# Side-chain changes in a minibinder against a CarD family regulator

An exposed β-strand offers hydrogen bonds that almost any partner backbone could supply, so a binder must also find side chains that suit the surface around it. At this site on a CarD family transcriptional regulator from Bacillota, that surface mixes aliphatic residues with histidines, lysines and a glycine-rich loop.

Target sequence: MFSVGDLVVHPMHGAGVIDAIVQEKVAGSTQDYYVFKMPVGGLLLKIPTANSQTIGVRSVIQRPEAEALIAAIPSLAVEESSNWNKRYRENLLRMKSGDLYEVARVIKGLMFRERKRGLSNGERKMLHTARQILLSELVLAEDSGYEEVERRVEQAMLQTPEIQR

Starting minibinder, 75 residues: RLEEQVERIREYARENRYSDEVAERIVRRMRDGAEEYGAEPNFYPVSDDKADVEFPLPEEIAILRFDLRKYPRKQ

Structure prediction before any mutation:
Amino acid sequence: MFSVGDLVVHPMHGAGVIDAIVQEKVAGSTQDYYVFKMPVGGLLLKIPTANSQTIGVRSVIQRPEAEALIAAIPSLAVEESSNWNKRYRENLLRMKSGDLYEVARVIKGLMFRERKRGLSNGERKMLHTARQILLSELVLAEDSGYEEVERRVEQAMLQTPEIQR
Amino acid sequence: RLEEQVERIREYARENRYSDEVAERIVRRMRDGAEEYGAEPNFYPVSDDKADVEFPLPEEIAILRFDLRKYPRKQ
């Protein structure tokens, strides 16, 4: 269970902080919620405490793990199927996996495709979401400014893109 | 319906003497969120300078929280 002030990650919304734990009475029963505050956009998530593990809420990674991820990005291999539906479904699964290396693969693949062929509206939205997920966690793990982390990650993505067929 | 919530935001802003621009900023965020989440939003005034827009989702509630203290009020 998490406490107020804990740095946590939602698999589809990214990293934030437990801002409060609140109780609400619904149909005569009391239910506890985490109020999860995202650092961007003023977004809050109210998540039943009983559901947090099922949803996939976890602690933010530590700085050494964040450094290892950034260092590994240039070597990440990306796969690109010509089938849009297969590609999109696989990317969704990678994002939902809770594995930051898989999220980074989604970002890298979409950036590479954007430069070569352009992205659909759905792919552009997915790229935005995947970047938010990855960068929000790295900002907290590095305890650094968003622009600095964004620069480091983008440069790592661009150094040695690989495509496997 | 979404338009009912839009009118509630505009009325809230007017009652608390915020400009139309402030109201439309909240409306724009609400519309964007409704499309993004595919959810029917609910507007909840919290105080004369704080309000929430909630988007009920299957396993959680997404909330846009507005703190309006930084905006001037009409006298």

The structures are models, and every change in binding is judged by calculation, with nothing measured at the bench.

In the starting model, Ile61, Ile63 and Arg65 of the binder's third strand pair through their backbones with target Lys46, Leu44 and Gly42. The preceding loop and the second helix touch the surface nearby, and binder Glu54 forms a salt bridge with target Lys46. Each candidate is made by mutating the current lead, initially this starting binder.

(1) E59Q/R65K changes a loop glutamate that rests on target Ile55 and a strand arginine that pairs with target Gly42 and lies against Leu44. Predicted affinity is about the same, and neither mutation is kept. Gln59 retains the Ile55 contact and adds a backbone hydrogen bond to target Asn51, while Lys65 still touches Leu44 but loses the pairing. Binder Glu60 also reaches target Ile47. Gains and losses may offset each other.

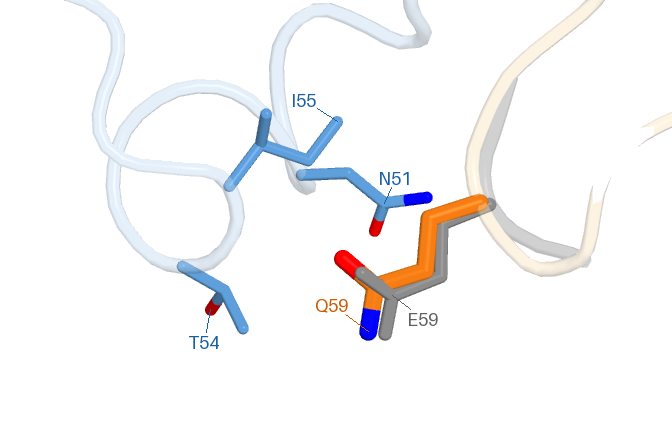
E59Q beside target Asn51, Thr54 and Ile55, with the old side chain in gray, the new one in orange and target residues in blue. In every panel, a dashed line is a polar contact in that particular model; the text follows the consensus of the predictions, so the two can differ.

(2) L64F replaces a third-strand leucine that contacts target Leu43. The candidate is predicted to bind more tightly and becomes the current lead. Phe64 meets the same residue, and its broader ring may cover that nonpolar side chain better. Binder Glu60 meanwhile loses its packing against target His10 and its hydrogen bond to His13.

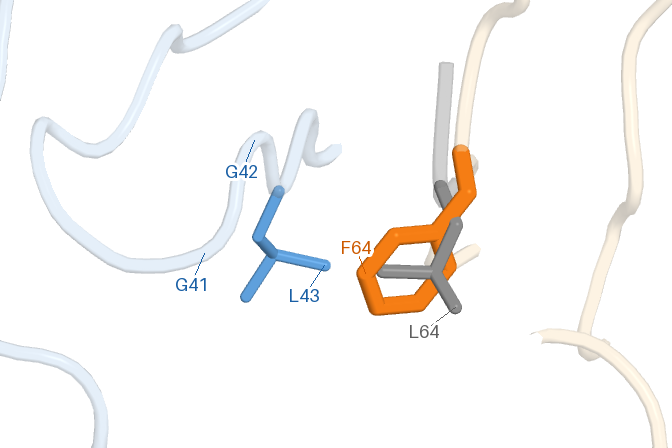
L64F with target Gly41, Gly42 and Leu43.

(3) A62W puts a large ring in place of a strand alanine that only grazes target Leu43, Leu44 and Leu45. It underperforms in silico. Trp62 does contact target His13 and Leu45, but fitting so much bulk in the middle of the paired strand may strain its neighbors.

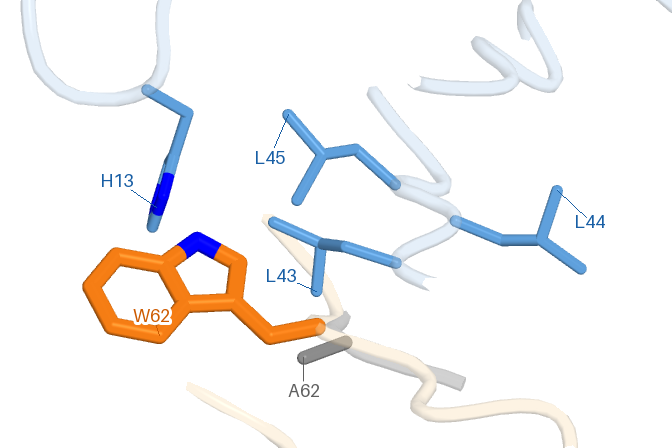
A62W with target His13, Leu43, Leu44 and Leu45.

(4) E60N shortens and neutralizes a third-strand glutamate that hydrogen-bonds to target His10 and touches Ile47. Predicted affinity is lower. The model cannot place this candidate reliably, so a loss of reach toward the histidine is only a possible explanation.

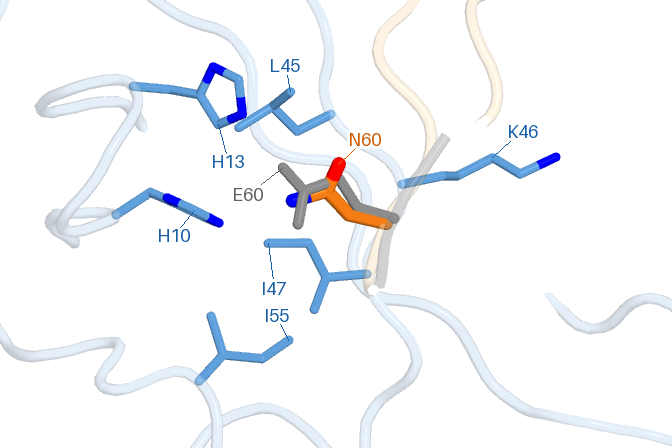
E60N near target His10, His13 and Ile47.

(5) Y37V removes a ring from the second helix, where the current lead's tyrosine just brushes target Leu43. The mutation is disfavored by the calculation. Val37 makes no persistent contact with the target. Since little contact is lost, the poor helix propensity of a β-branched residue may contribute.

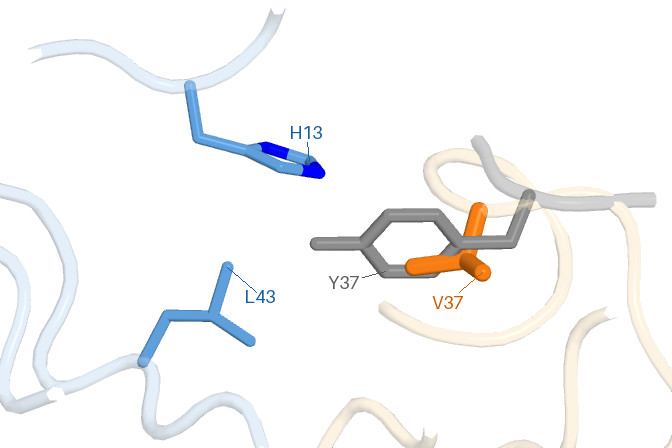
Y37V with target His13 and Leu43.

(6) Y37V/E60P changes both the tyrosine near target Leu43 and the glutamate that meets target His10 and Ile47. This candidate is predicted to bind far more weakly, and its bound geometry is uncertain. Proline lacks an amide hydrogen and restricts the backbone, so it may distort the strand and add to the penalty seen with valine alone.

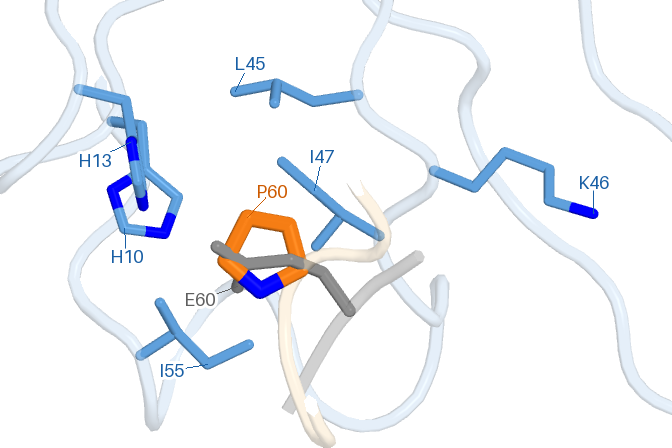
E60P near target His10, His13 and Ile47.

(7) E60D keeps the charge of the glutamate bonded to target His10 but removes a methylene. It is predicted to bind worse, again without a dependable pose. Together with the asparagine result, this suggests that a short polar side chain serves poorly here, whether charged or neutral.

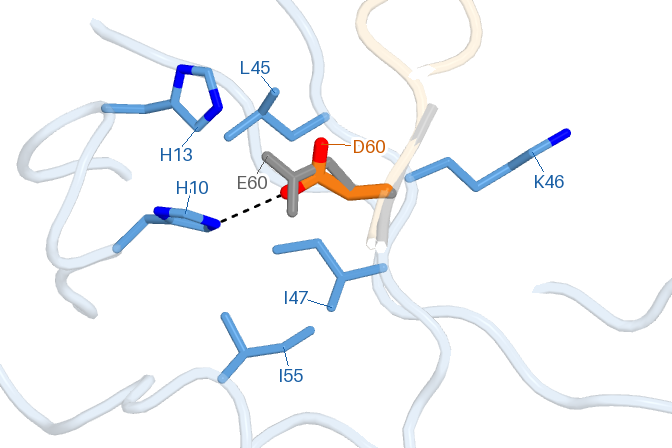
E60D near target His10, His13 and Ile47.

(8) Y37H/E60L places a smaller ring at the helix position near target Leu43 and a hydrocarbon where glutamate meets target His10 and Ile47. Predicted binding is essentially unchanged, so the L64F design remains the current lead. His37 only skims target Lys125, whereas Leu60 nestles among target His10, His13, Leu45 and Ile47, and binder Phe64 adds a contact with target Gly41. Nonpolar packing may compensate for the lost hydrogen bond, although the effects of the two mutations cannot be separated.

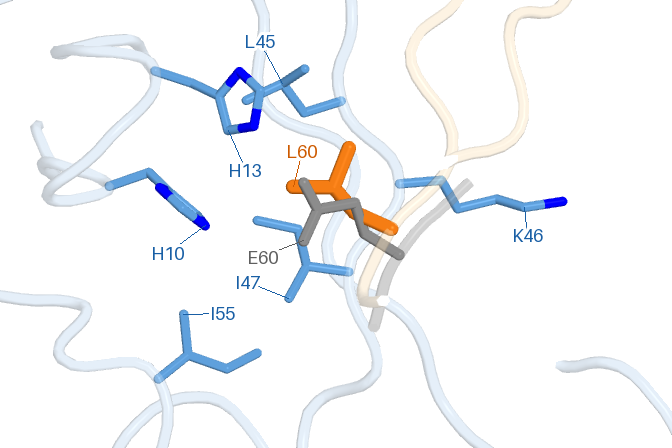
E60L with target His10, His13, Leu45 and Ile47.

(9) E59R reverses the charge of the loop residue lying on target Ile55. The calculation shows no clear preference, and glutamate stays. Arg59 contacts target Thr54 and Ile55 and makes a backbone hydrogen bond to Asn51. The sign of the charge appears to matter little here.

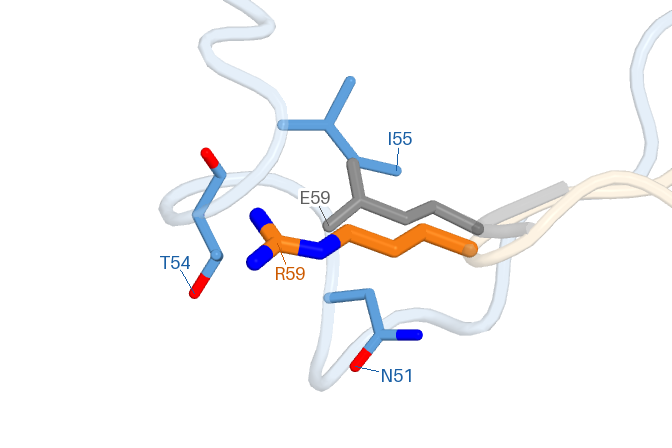
E59R with target Asn51, Thr54 and Ile55.

(10) I61Y alters a strand residue that both pairs with and leans on target Lys46. The candidate performs about as well in silico and is not carried forward. Tyr61 preserves those interactions and reaches target Tyr33, while binder Glu54 bridges to Lys46 and Glu60 touches target His10. The added contacts bring no evident benefit, perhaps because this position works mainly through its backbone.

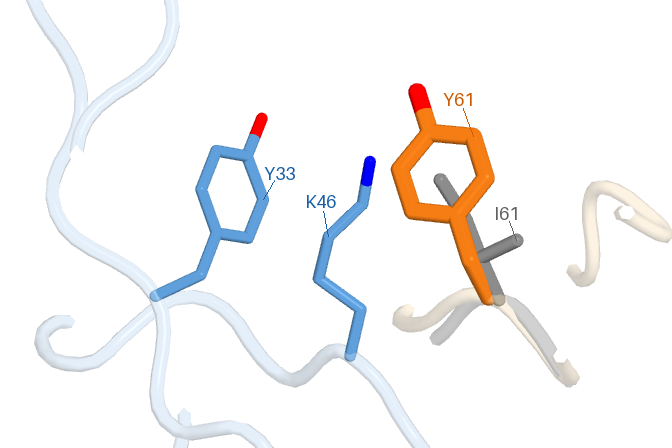
I61Y with target Tyr33 and Lys46.

(11) R29H replaces a second-helix arginine that bonds to the backbone of target Gly41 in the starting model but has no stable partner in the current lead. Predicted affinity is lower. His29 likewise finds no lasting target contact, and binder Ile63 loses its packing against target Lys46. The effect may be indirect, and the contacts do not establish its cause.

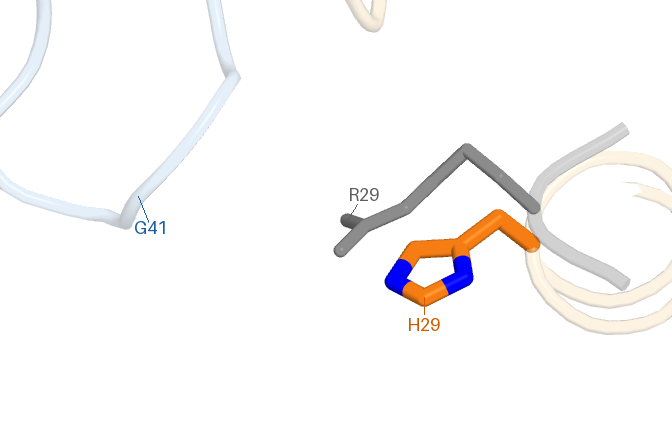
R29H with target Gly41.

(12) R65K, now on its own, exchanges the strand arginine lying against target Leu44 for another cation. The candidate is predicted to bind more weakly. Lys65 still touches Leu44, and binder Glu60 regains its packing against target His10 and its bond to His13, so the contacts leave the decline unexplained. The neutral result of candidate 1 may reflect its accompanying mutation or its different background.

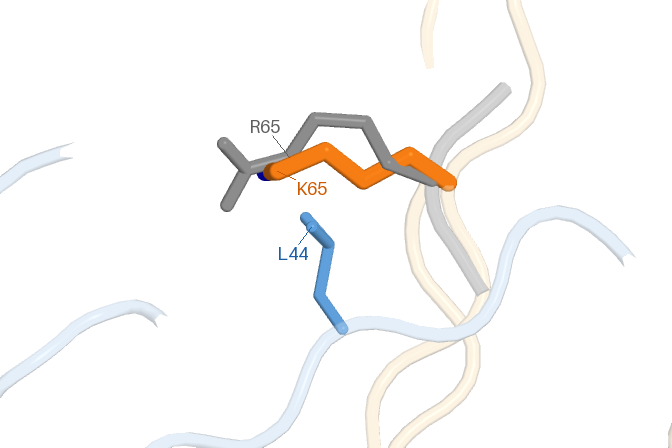
R65K with target Leu44.

(13) E15R reverses a charge in the first helix, at a position with no sustained target contact. Predicted affinity hardly moves, and the mutation is dropped. Arg15 also stays clear of the target, which probably explains the indifference, though binder Glu60 recovers its hydrogen bond to target His13.

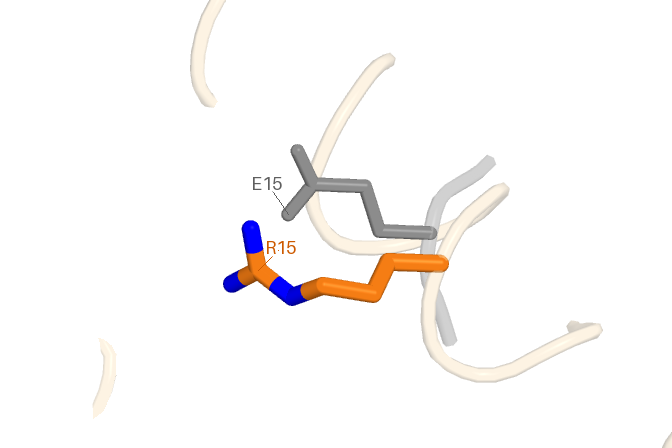
E15R, with no target residue near enough to be drawn.

(14) E60Y/F64W enlarges two strand residues, the glutamate at target His10 and Ile47 and the phenylalanine on target Leu43. The pair is favored by the calculation and gives the new current lead. Tyr60 packs among target His10, His13, Leu45 and Ile47 and hydrogen-bonds to His13, while Trp64 covers target Gly42 and Leu43. A ring with a polar tip plausibly suits a patch of histidines and aliphatic residues, but this candidate alone cannot assign the gain.

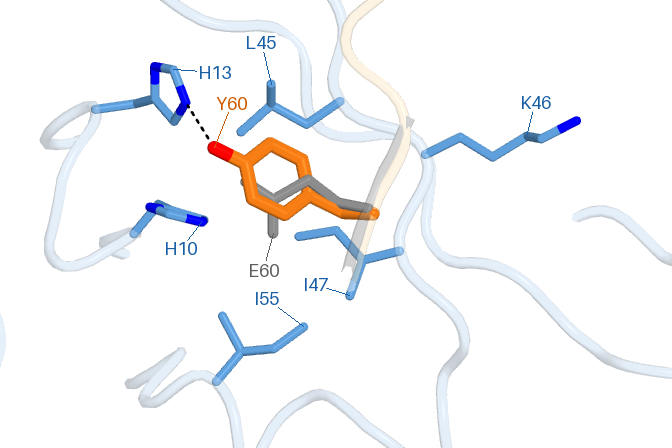
E60Y with target His10, His13, Leu45 and Ile47.

(15) Y60E restores glutamate in place of the tyrosine filling that patch, leaving binder Trp64 intact. The reversion underperforms in silico. Glu60 bonds to target His10 and touches it and Ile47, but the contacts with His13 and Leu45 disappear. This isolates a contribution from tyrosine, probably its combination of broad packing and hydrogen bonding.

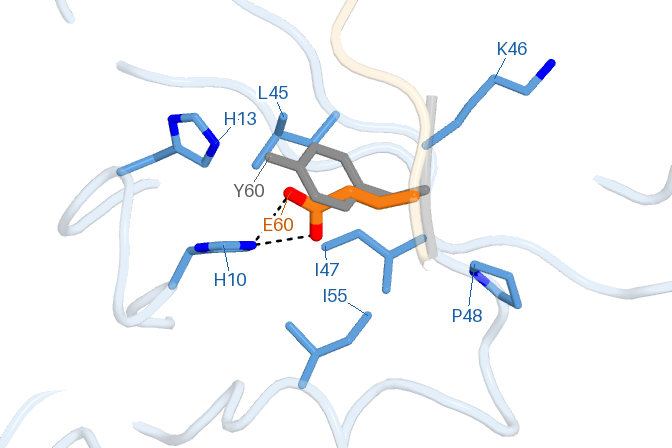
Y60E with target His10, His13, Leu45 and Ile47.

(16) E59L makes the loop residue on target Ile55 nonpolar. Predicted affinity is much higher, and this candidate becomes the current lead. Leu59 lies against target Asn51, Thr54 and Ile55, with a backbone hydrogen bond to Asn51. Binder Tyr60 adds a bond to target His10 and a contact with Ile55, and binder Glu35 forms a salt bridge with target Lys125, although binder Ile63 stops packing against target Leu44. Glutamine and arginine also make the Asn51 bond without a predicted gain, so leucine's hydrophobic fit against the target helix is the likelier cause.

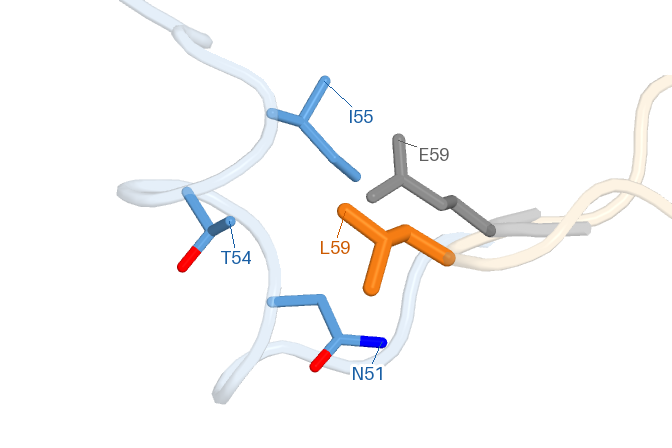
E59L with target Asn51, Thr54 and Ile55.

(17) Y37I substitutes a branched aliphatic residue for the helix tyrosine, which now rests on target His13. The candidate is predicted to bind far worse, and no trustworthy pose emerges. Like valine, isoleucine is β-branched and lacks a ring, so lost aromatic packing or a disturbed helix could be responsible.

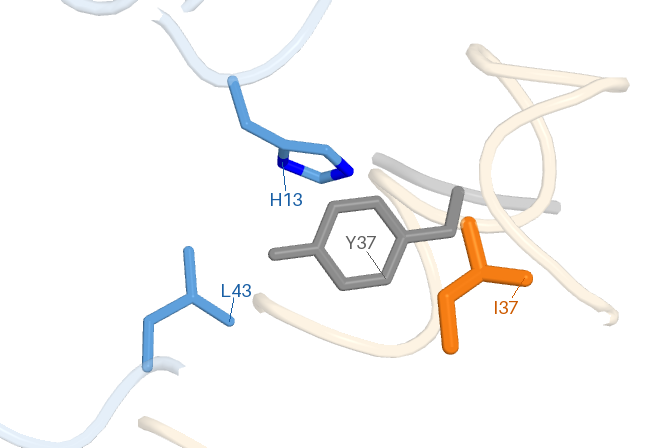
Y37I laid onto the earlier design's pose, with target His13 and Leu43.

(18) W64Q trades the ring over target Gly42 and Leu43 for a flexible amide. Predicted binding is comparable, and tryptophan is retained. Gln64 gives up the packing but hydrogen-bonds to the backbone of target Gly41, which suggests that a polar contact with this loop can stand in for ring coverage.

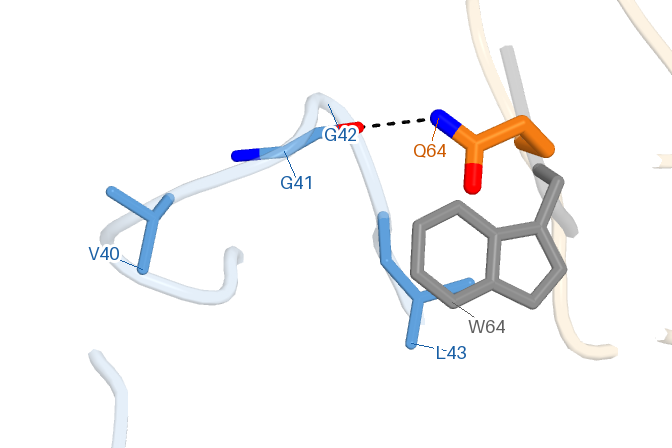
W64Q with target Val40, Gly41, Gly42 and Leu43.

The best design overall is candidate 16, which carries E59L/E60Y/L64W relative to the start. It is predicted to bind far more tightly than the starting binder, and its interface is modelled with confidence.

Final sequence: RLEEQVERIREYARENRYSDEVAERIVRRMRDGAEEYGAEPNFYPVSDDKADVEFPLPLYIAIWRFDLRKYPRKQ

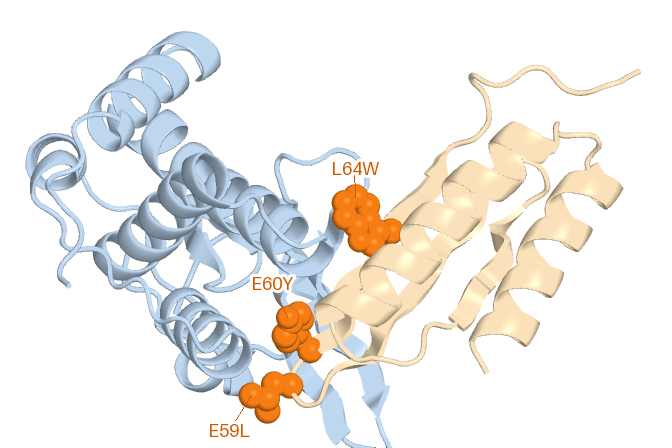
The final complex, with the target in pale blue, the binder in pale orange and the side chains that differ from the start as orange spheres.

The predictions favor a binder whose strand pairs through positions 61, 63 and 65 with target Lys46, Leu44 and Gly42. Just ahead of that pairing, they favor a hydrophobic leucine at 59 against target Thr54 and Ile55, and a tyrosine at 60 that packs against target Leu45 and Ile47 while bonding to His10 and His13. The binder's second helix adds Tyr37 on target His13 and Glu35 opposite target Lys125, although the latter's value is untested. Position 64 accepts either an aromatic ring on target Leu43 or a glutamine bonded to the adjacent loop, and position 61 takes isoleucine or tyrosine. The calculations prefer keeping Ala62, Arg29 and Arg65 in the binder, and they disfavor tryptophan at 62, short polar residues and probably proline at 60, and β-branched aliphatic residues at 37.